The target is the response regulator protein GraR from Bacillota.

Target sequence: MEILLIEDDMTLFNELSTELEQWDFQVKGVDDFGDVLSLFEQMNPAIVIMDVKLPKYDGFYWTRKIREVSNTPILFLSSRDNPMDQVMSMELGADDFVQKPFNTSILIAKIQAIYRRVYEFSKDEKRVIQWQKATLDLAKDSINKDDTIIYLSKTEMIILEMLVKKQDQIVNRDTIITALWDDEAFVSDNTLTVNVNRLRKKLDEIDMKDAIETKIGKGYMAHGTS

Starting minibinder: SYEEKYKEAERKYEKVLGFYEKQYSLYKQFLKYYKEQGEEDTEQYKYYLKYFTTNLPRMERYMIELLAQMKYYKKKINQ

A model of the two together, with the target as the first chain:
């Protein structure tokens, strides 16, 4: 598994790289902090580890740039100096954070948790849901339509399941947010919006972009028919 | 069963309480940080203030609802 580690502190970089390589991760760093996006696109890493404080442009800038082109998981390294760095990272679409200073074993555990959430499938599957001409597989976090399979994040599938179970009804934002908290994912209003937009973008790949409607000021609705 | 419903409501309550305690701590740090920087008139301050004053009451309302559910299920278990 390849990790892009965006960190300008070479002491920290070398410590993290050594530890990550002991867990069979392949780590690449950045040589040109003015153009992180080109390396990201060339490497196509499985996970990005993003420091907030970087030369030229900060980690928030690069997170936004990566999110314009990719849903690749981003784990943020936040500082103690500005407590709002953790809030901002998640609001910009980071998947998790670790506050500096941190124990390396905590970082490894979070990377493994992200990997399981994003790339591995649950073995405790009990059900499949039909929605329009598509089949939702909750164990695999996938949607199959006309022999095309797309994969969702766990958060995207939880949102979609909730909307589909109440298809043709408005599900308000509070209900969605609290349900995500029940599944151990902290989500704010902005994070909900980001995840719904990601879900729609993935649904567009199977011509179902319009199957989820935004009800302005109220919430979202999944249509039961096309 | 009502015992299973009680345990599930209790689990949900403990999870959101954990989120609430962390967010409330960040809220206090946020207030202190911006006051010490003299930046309470900035757009960044207004953004984070709205973030916390939206999320904290939402967590409080949900915790109250879960406690009410637990009370109801406990009453049914004792019947």
């Amino acid at each position: 598994m390849e990790i892009l580690l965006i960190e300008d502190d070479m002491t920290l970089f070398n410590e993290l790289s050594t530890e990550l390589e002991q867990w069979d991760f392949q780590v690449k760093g950045v040589d040109d902090f003015g153009d992180v996006l080109s390396l990201f696109e060339q490497m196509n890493p499985a996970i990005v580890i993003m420091d907030v404080k970087l030369p030229k442009y900060d980690g928030f800038y690069w997170t936004r740039k990566i999110r314009e082109v990719s849903n690749t998981p981003i784990l943020f390294l936040s500082s103690r100096d500005n407590p709002m760095d953790q809030v901002m990272s998640m609001e910009l679409g980071a998947d998790d954070f670790v506050q500096k200073p941190f124990n390396t074993s905590i970082l490894i555990a979070k990377i493994q948790a992200i990997y399981r959430r994003v790339y591995e499938f649950s073995k405790d599957e009990k059900r499949v849901i039909q929605w329009q001409k598509a089949t939702l597989d909750l164990a695999k976090d996938s949607i199959n339509k006309d022999d095309t399979i797309i994969y969702l994040s766990k958060t995207e599938m939880i949102i979609l399941e909730m909307l589909v179970k109440k298809q043709d009804q408005i599900v308000n934002r509070d209900t969605i947010i609290t349900a995500l908290w029940d599944d151990e994912a902290f989500v704010s209003d902005n994070t909900l919006t980001v995840n719904v937009n990601r879900l729609r973008k993935k649904l567009d790949e199977i011509d179902m972009k319009d199957a989820i409607e935004t009800k302005i000021g109220k919430g979202y609705m999944a249509h039961g028919t096309s | 069963s009502y015992e299973e419903k009680y345990k599930e409501a209790e689990r949900k309550y403990e999870k959101v309480l954990g989120f609430y305690e962390k967010q409330y701590s960040l809220y206090k740090q946020f207030l202190k940080y911006y006051k010490e920087q003299g930046e309470e008139d900035t757009e960044q301050y207004k953004y984070y203030l709205k973030y916390f004053t939206t999320n904290l009451p939402r967590m409080e309302r949900y915790m109250i609802e879960l406690l009410a559910q637990m009370k109801y299920y406990k009453k049914k278990i004792n019947q």

All structures and binding outcomes here are computed predictions, not measurements.

## Variant 1: K15G

How does K15G, in the binder's first helix, compare with the starting baseline?

Result: It is predicted to bind worse. K15 only grazes target W181 and E184, yet with glycine the binder cannot be placed reliably. So faint a contact explains little, and glycine's tendency to destabilize helices may matter more.

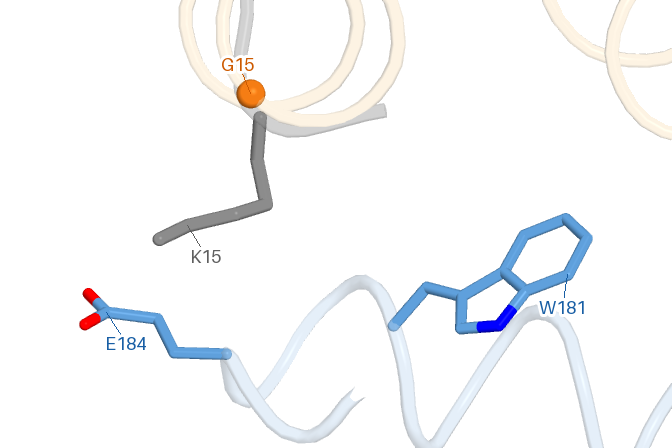
K15G overlaid on the baseline pose, with the old side chain in gray, the new residue in orange and target W181 and E184 in blue. Each close-up shows one of several predicted models, with close polar atoms joined by dashes; only those that persist from model to model count as bonds in the text.

## Variant 2: F19V/Y48S

What follows from F19V/Y48S, one mutation in each helix?

Result: The modelled interaction gets weaker. In the baseline, F19 rests against target W181, A185 and F186, while Y48 covers target M84, V87 and M88. The variant has no dependable pose. Smaller side chains probably leave these hydrophobic patches poorly covered, though neither mutation is tested alone.

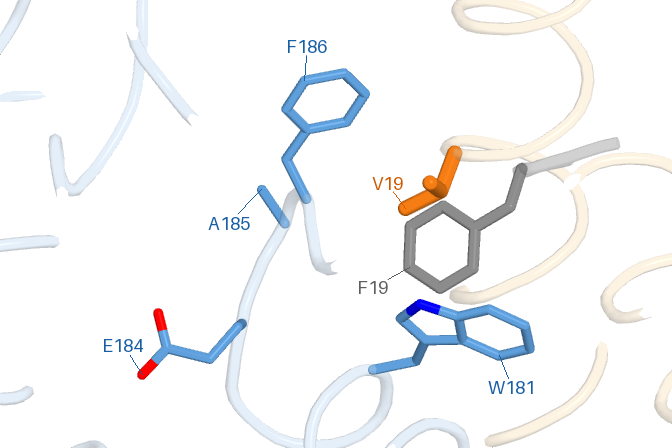
F19V beside target W181, A185 and F186.

## Variant 3: F19W/M59W

How does F19W/M59W fare, placing a tryptophan on each helix?

Result: It ranks lower. Binder F19 and M59 both meet target W181 and F186, and the binding mode becomes uncertain once they are replaced. Two bulky indole rings may crowd this shared site.

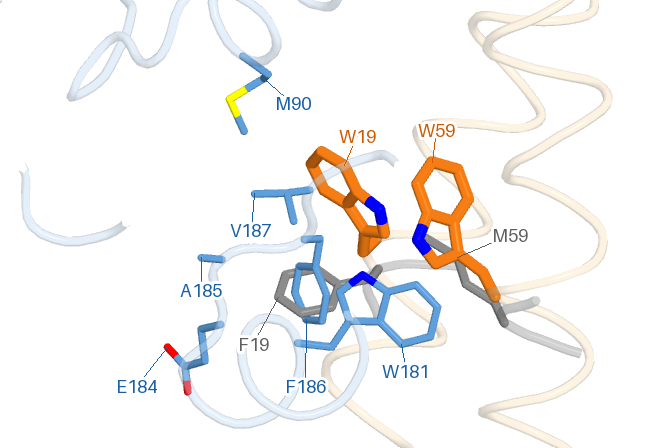
F19W/M59W with target residues including W181, A185 and F186.

## Variant 4: K12Y/Q23V

What does K12Y/Q23V do in the first helix?

Result: This variant is expected to be a weaker binder. K12 forms a salt bridge with target D182, and Q23 lies against target F186. No reliable complex emerges after the change. Tyrosine lacks lysine's charge, while valine is shorter than glutamine and less suited to helices, so either could contribute.

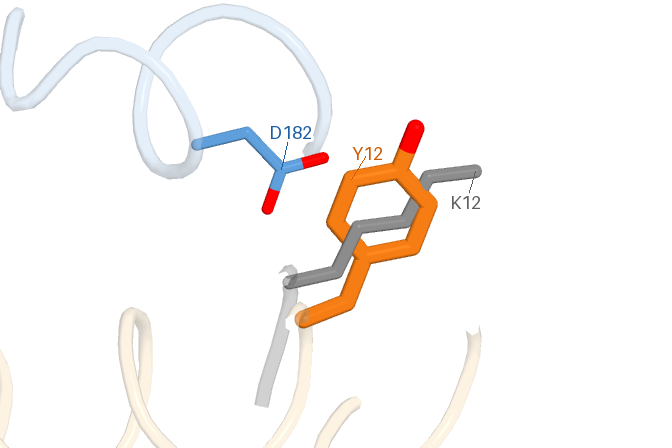
K12Y beside target D182.

## Variant 5: F52Y/R58N

Does F52Y/R58N, in the second helix, help or hurt?

Result: The variant is predicted to bind more weakly. F52 touches target M84. R58 lies along target D174, I177 and W181, forming salt bridges with D174 and D189. Short, neutral asparagine is unlikely to replace that reach and charge, but the new pose is unresolved and F52Y may share responsibility.

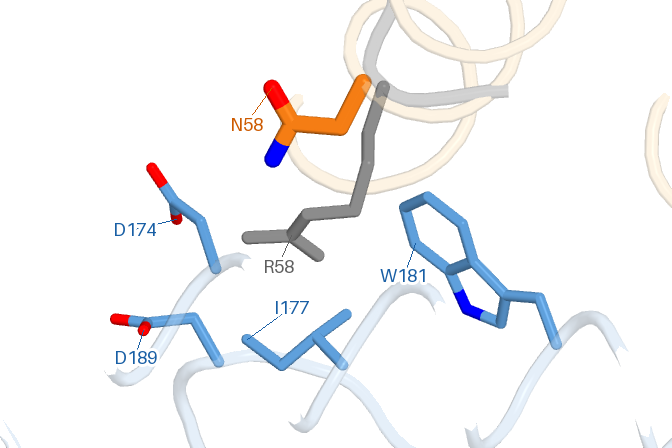
R58N among target D174, I177, W181 and D189.

## Variant 6: V16E/Y47D

What happens when V16E/Y47D adds an acid to each helix?

Result: It ranks lower, so the starting design remains the baseline. V16 contacts target W181, and Y47 hydrogen-bonds to target E91. The variant's placement is uncertain. Plausibly, E16 brings charge into a nonpolar contact, or D47 is repelled by target E91.

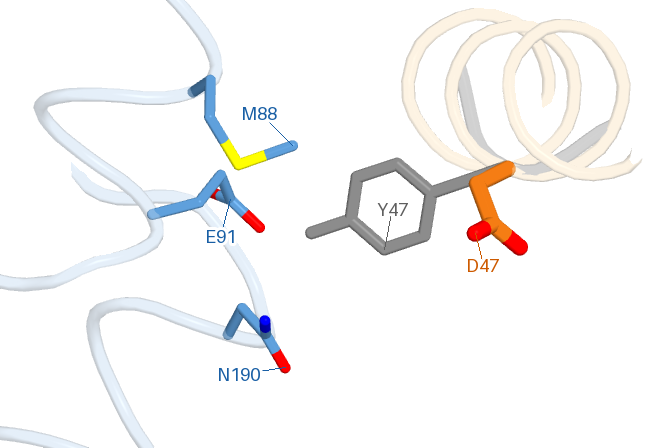
Y47D overlaid on the baseline pose near target M88, E91 and N190.

## Variant 7: N55E

What is the effect of N55E in the second helix?

Result: The modelled interaction gets stronger, and N55E joins the baseline. N55 only skims target F186, S188 and D189, whereas E55 settles against S188 and hydrogen-bonds to the D189 backbone. Glutamate's extra length probably brings an acceptor within reach of that backbone, despite the nearby acidic side chain. Elsewhere, binder K22 now sits near the similarly charged target K110.

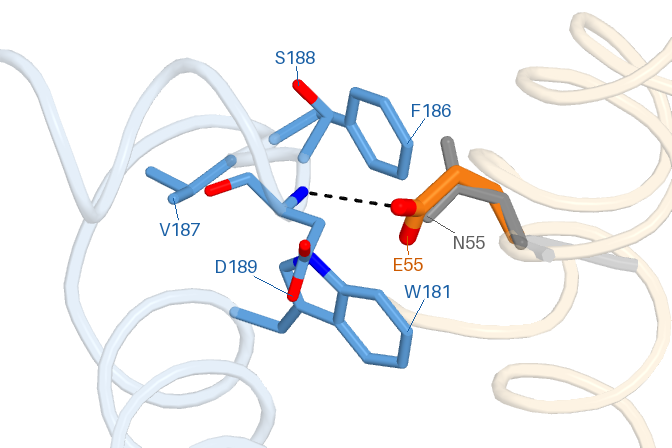
N55E beside target F186, S188 and D189.

## Variant 8: K22Q/Q44D

How does K22Q/Q44D, spanning both helices, compare with this baseline?

Result: It is predicted to bind better, and both mutations are kept. Q22 contacts target F97 and removes the positive charge near target K110. Neither Q44 nor D44 makes a lasting contact here, while binder R11 gains a salt bridge to target D183. Relief of repulsion is a reasonable explanation, although K22Q is not tested separately.

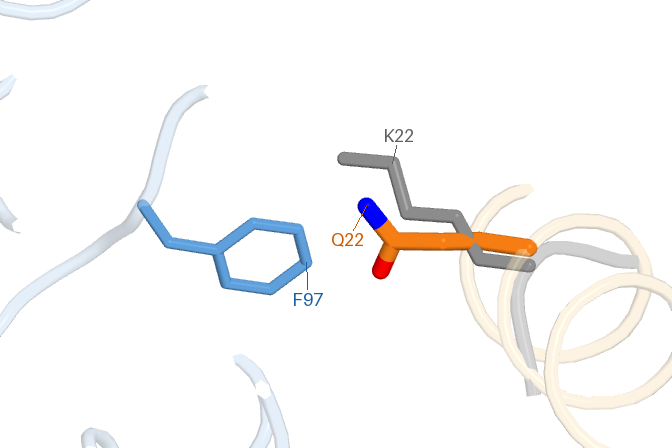
K22Q beside target F97.

## Variant 9: Q23H/Y48L

Where does Q23H/Y48L, again one mutation per helix, rank?

Result: It ranks higher and becomes the baseline. H23 keeps the contact with target F186 and adds M90. L48 retains target M84 and V87 and adds P83, suggesting that leucine fits this nonpolar patch well.

Binder K15 also gains contact with target W181, including a hydrogen bond to its backbone. Meanwhile, binder Q22, Q29 and F30 lose their respective contacts with target F97, P83 and M84, and binder E8 approaches the like-charged target D183. The net gain cannot be assigned to either mutation.

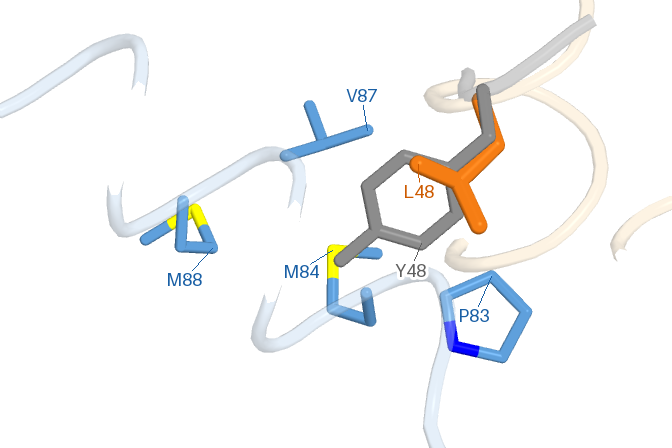
Y48L with target P83, M84, V87 and M88.

## Variant 10: L26Y

What does L26Y do in the first helix?

Result: It is expected to be a far weaker binder. L26 sits against target Q86, and with tyrosine no convincing bound arrangement appears. The larger, rigid ring may not fit the space that leucine occupies.

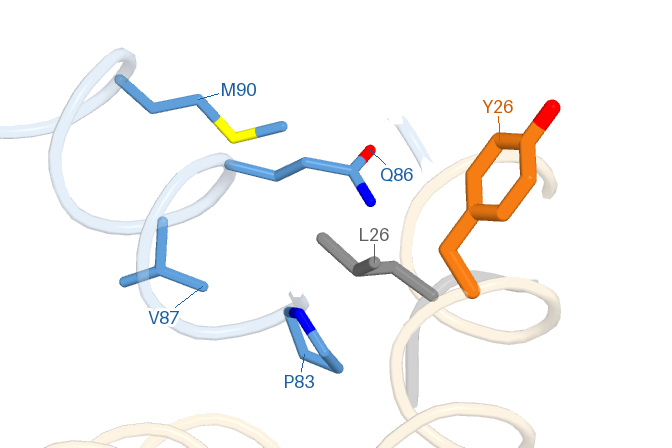
L26Y overlaid on the baseline pose near target P83, Q86, V87 and M90.

## Variant 11: Q29N/F30A

How do the neighboring first-helix mutations Q29N/F30A fare?

Result: The pair ranks far lower. Q29 only brushes target Q86, while F30 leans on target P83. Alanine would give up an aromatic contact with the proline ring, a plausible cause, but the pose is uncertain and Q29N could also matter.

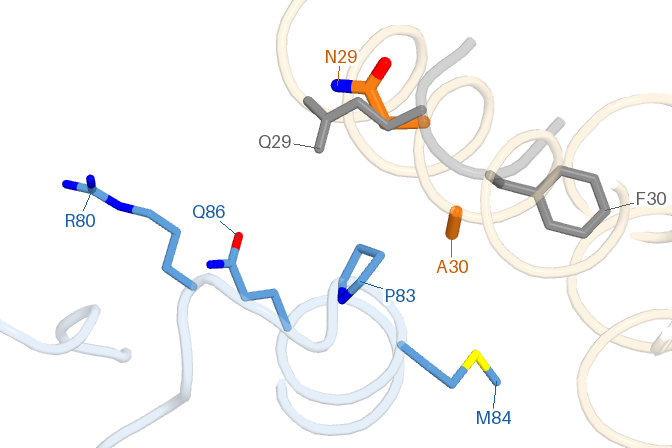
Q29N/F30A near target R80, P83, M84 and Q86.

## Variant 12: L48F/Y62Q

What comes of L48F/Y62Q in the second helix?

Result: The variant is predicted to bind worse. F48 keeps target M84 and V87 but trades P83 for M88. Q62 still touches target T178 and W181 but loses tyrosine's contact and hydrogen bond with D182. Binder R11 also loses its bonds to target D182 and D183.

Binder L26, F30 and Y47 gain contacts with target V87, M84 and M88, respectively, and binder E8 is no longer near target D183. These changes apparently fail to offset the losses, though the two mutations' effects cannot be separated.

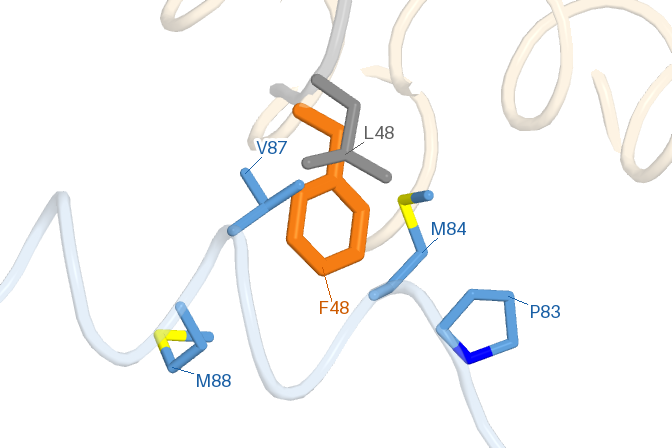
L48F with target P83, M84, V87 and M88.

## Variant 13: E14N/F30A

How does E14N/F30A, in the first helix, affect the prediction?

Result: The modelled interaction gets much weaker. E14 has no persistent target contact, whereas F30 meets target P83. The binder again lacks a trustworthy placement, adding to the suspicion that the ring at position 30 matters.

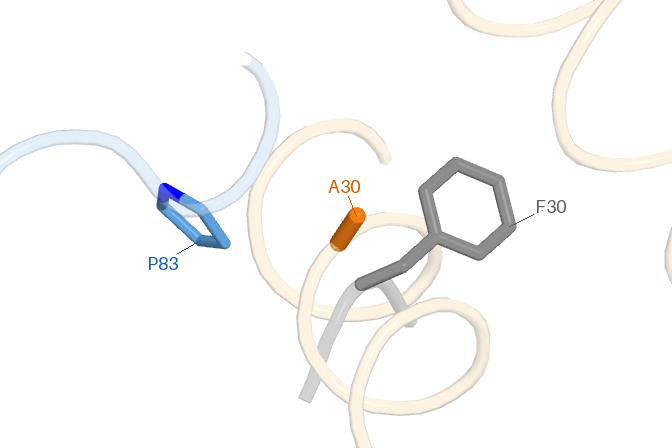
F30A beside target P83.

## Variant 14: I64K

What is the outcome of I64K in the second helix?

Result: It ranks about the same, and the baseline keeps I64. Neither isoleucine nor lysine steadily engages the target, which probably explains why the added charge is tolerated.

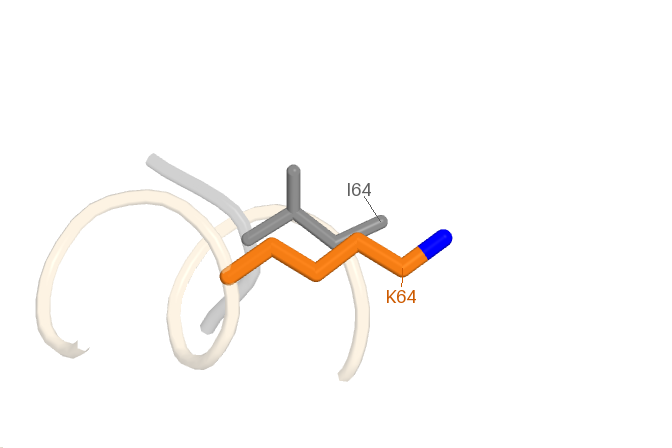
I64K, with no target residue near enough to be drawn.

## Variant 15: S25A/F30A

What happens with S25A/F30A in the first helix?

Result: It is predicted to bind much more weakly and is not kept. S25 has no regular target partner, while F30A removes the ring that meets target P83, and the complex is again poorly defined. Large losses with three different partner mutations point to F30A, although it is never tested alone.

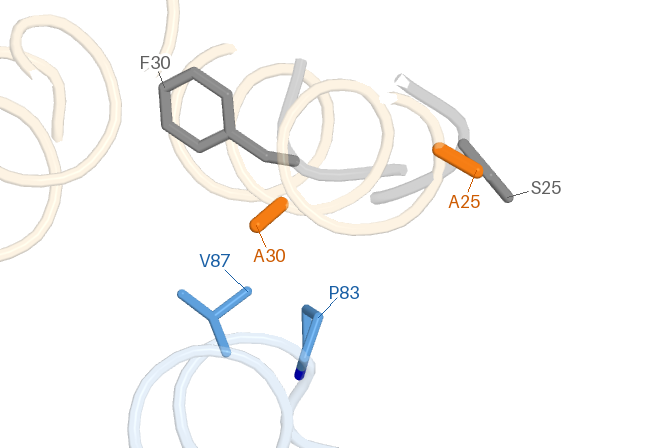
S25A/F30A near target P83 and V87.

## What the predictions favor

The best design carries K22Q/Q23H/Q44D/Y48L/N55E. It ranks far higher than the start and has a confidently predicted interface.

Final sequence: SYEEKYKEAERKYEKVLGFYEQHYSLYKQFLKYYKEQGEEDTEDYKYLLKYFTTELPRMERYMIELLAQMKYYKKKINQ

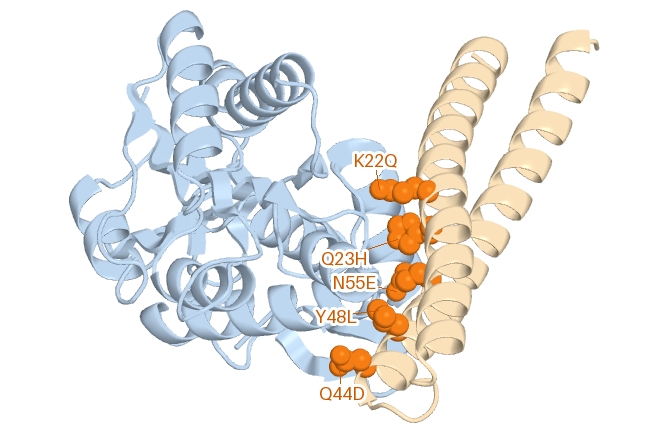
The whole final complex, with the target in pale blue, the binder in pale orange and the side chains that differ from the start as orange spheres.

The predictions favor well-fitted coverage of two hydrophobic patches on GraR. Binder V16, F19 and M59 cover the region around target W181 and F186. Binder F30, L48, Y51 and F52 cover the region around target P83, M84 and V87, with binder L26 and H23 nearby at target Q86 and M90.

Around these patches, they favor long, positive binder side chains facing acids: R11 and K12 at target D183 and D182, R58 at target D174 and D189, and R61 at target D174. Binder Y47 and Y62 supply hydrogen bonds to target E91 and D182. Glutamate at binder position 55, reaching the target D189 backbone, is the only gain traced to a single mutation, while a neutral residue at binder position 22 appears to suit the area near target K110.

The predictions argue against glycine at binder position 15 and tyrosine at 26, and very likely against alanine at 30. With less certainty, because the mutations come in pairs, they also discourage shrinking or enlarging F19, removing the charges at 12 and 58, adding acids at 16 and 47, and giving up the Y62 hydrogen bond.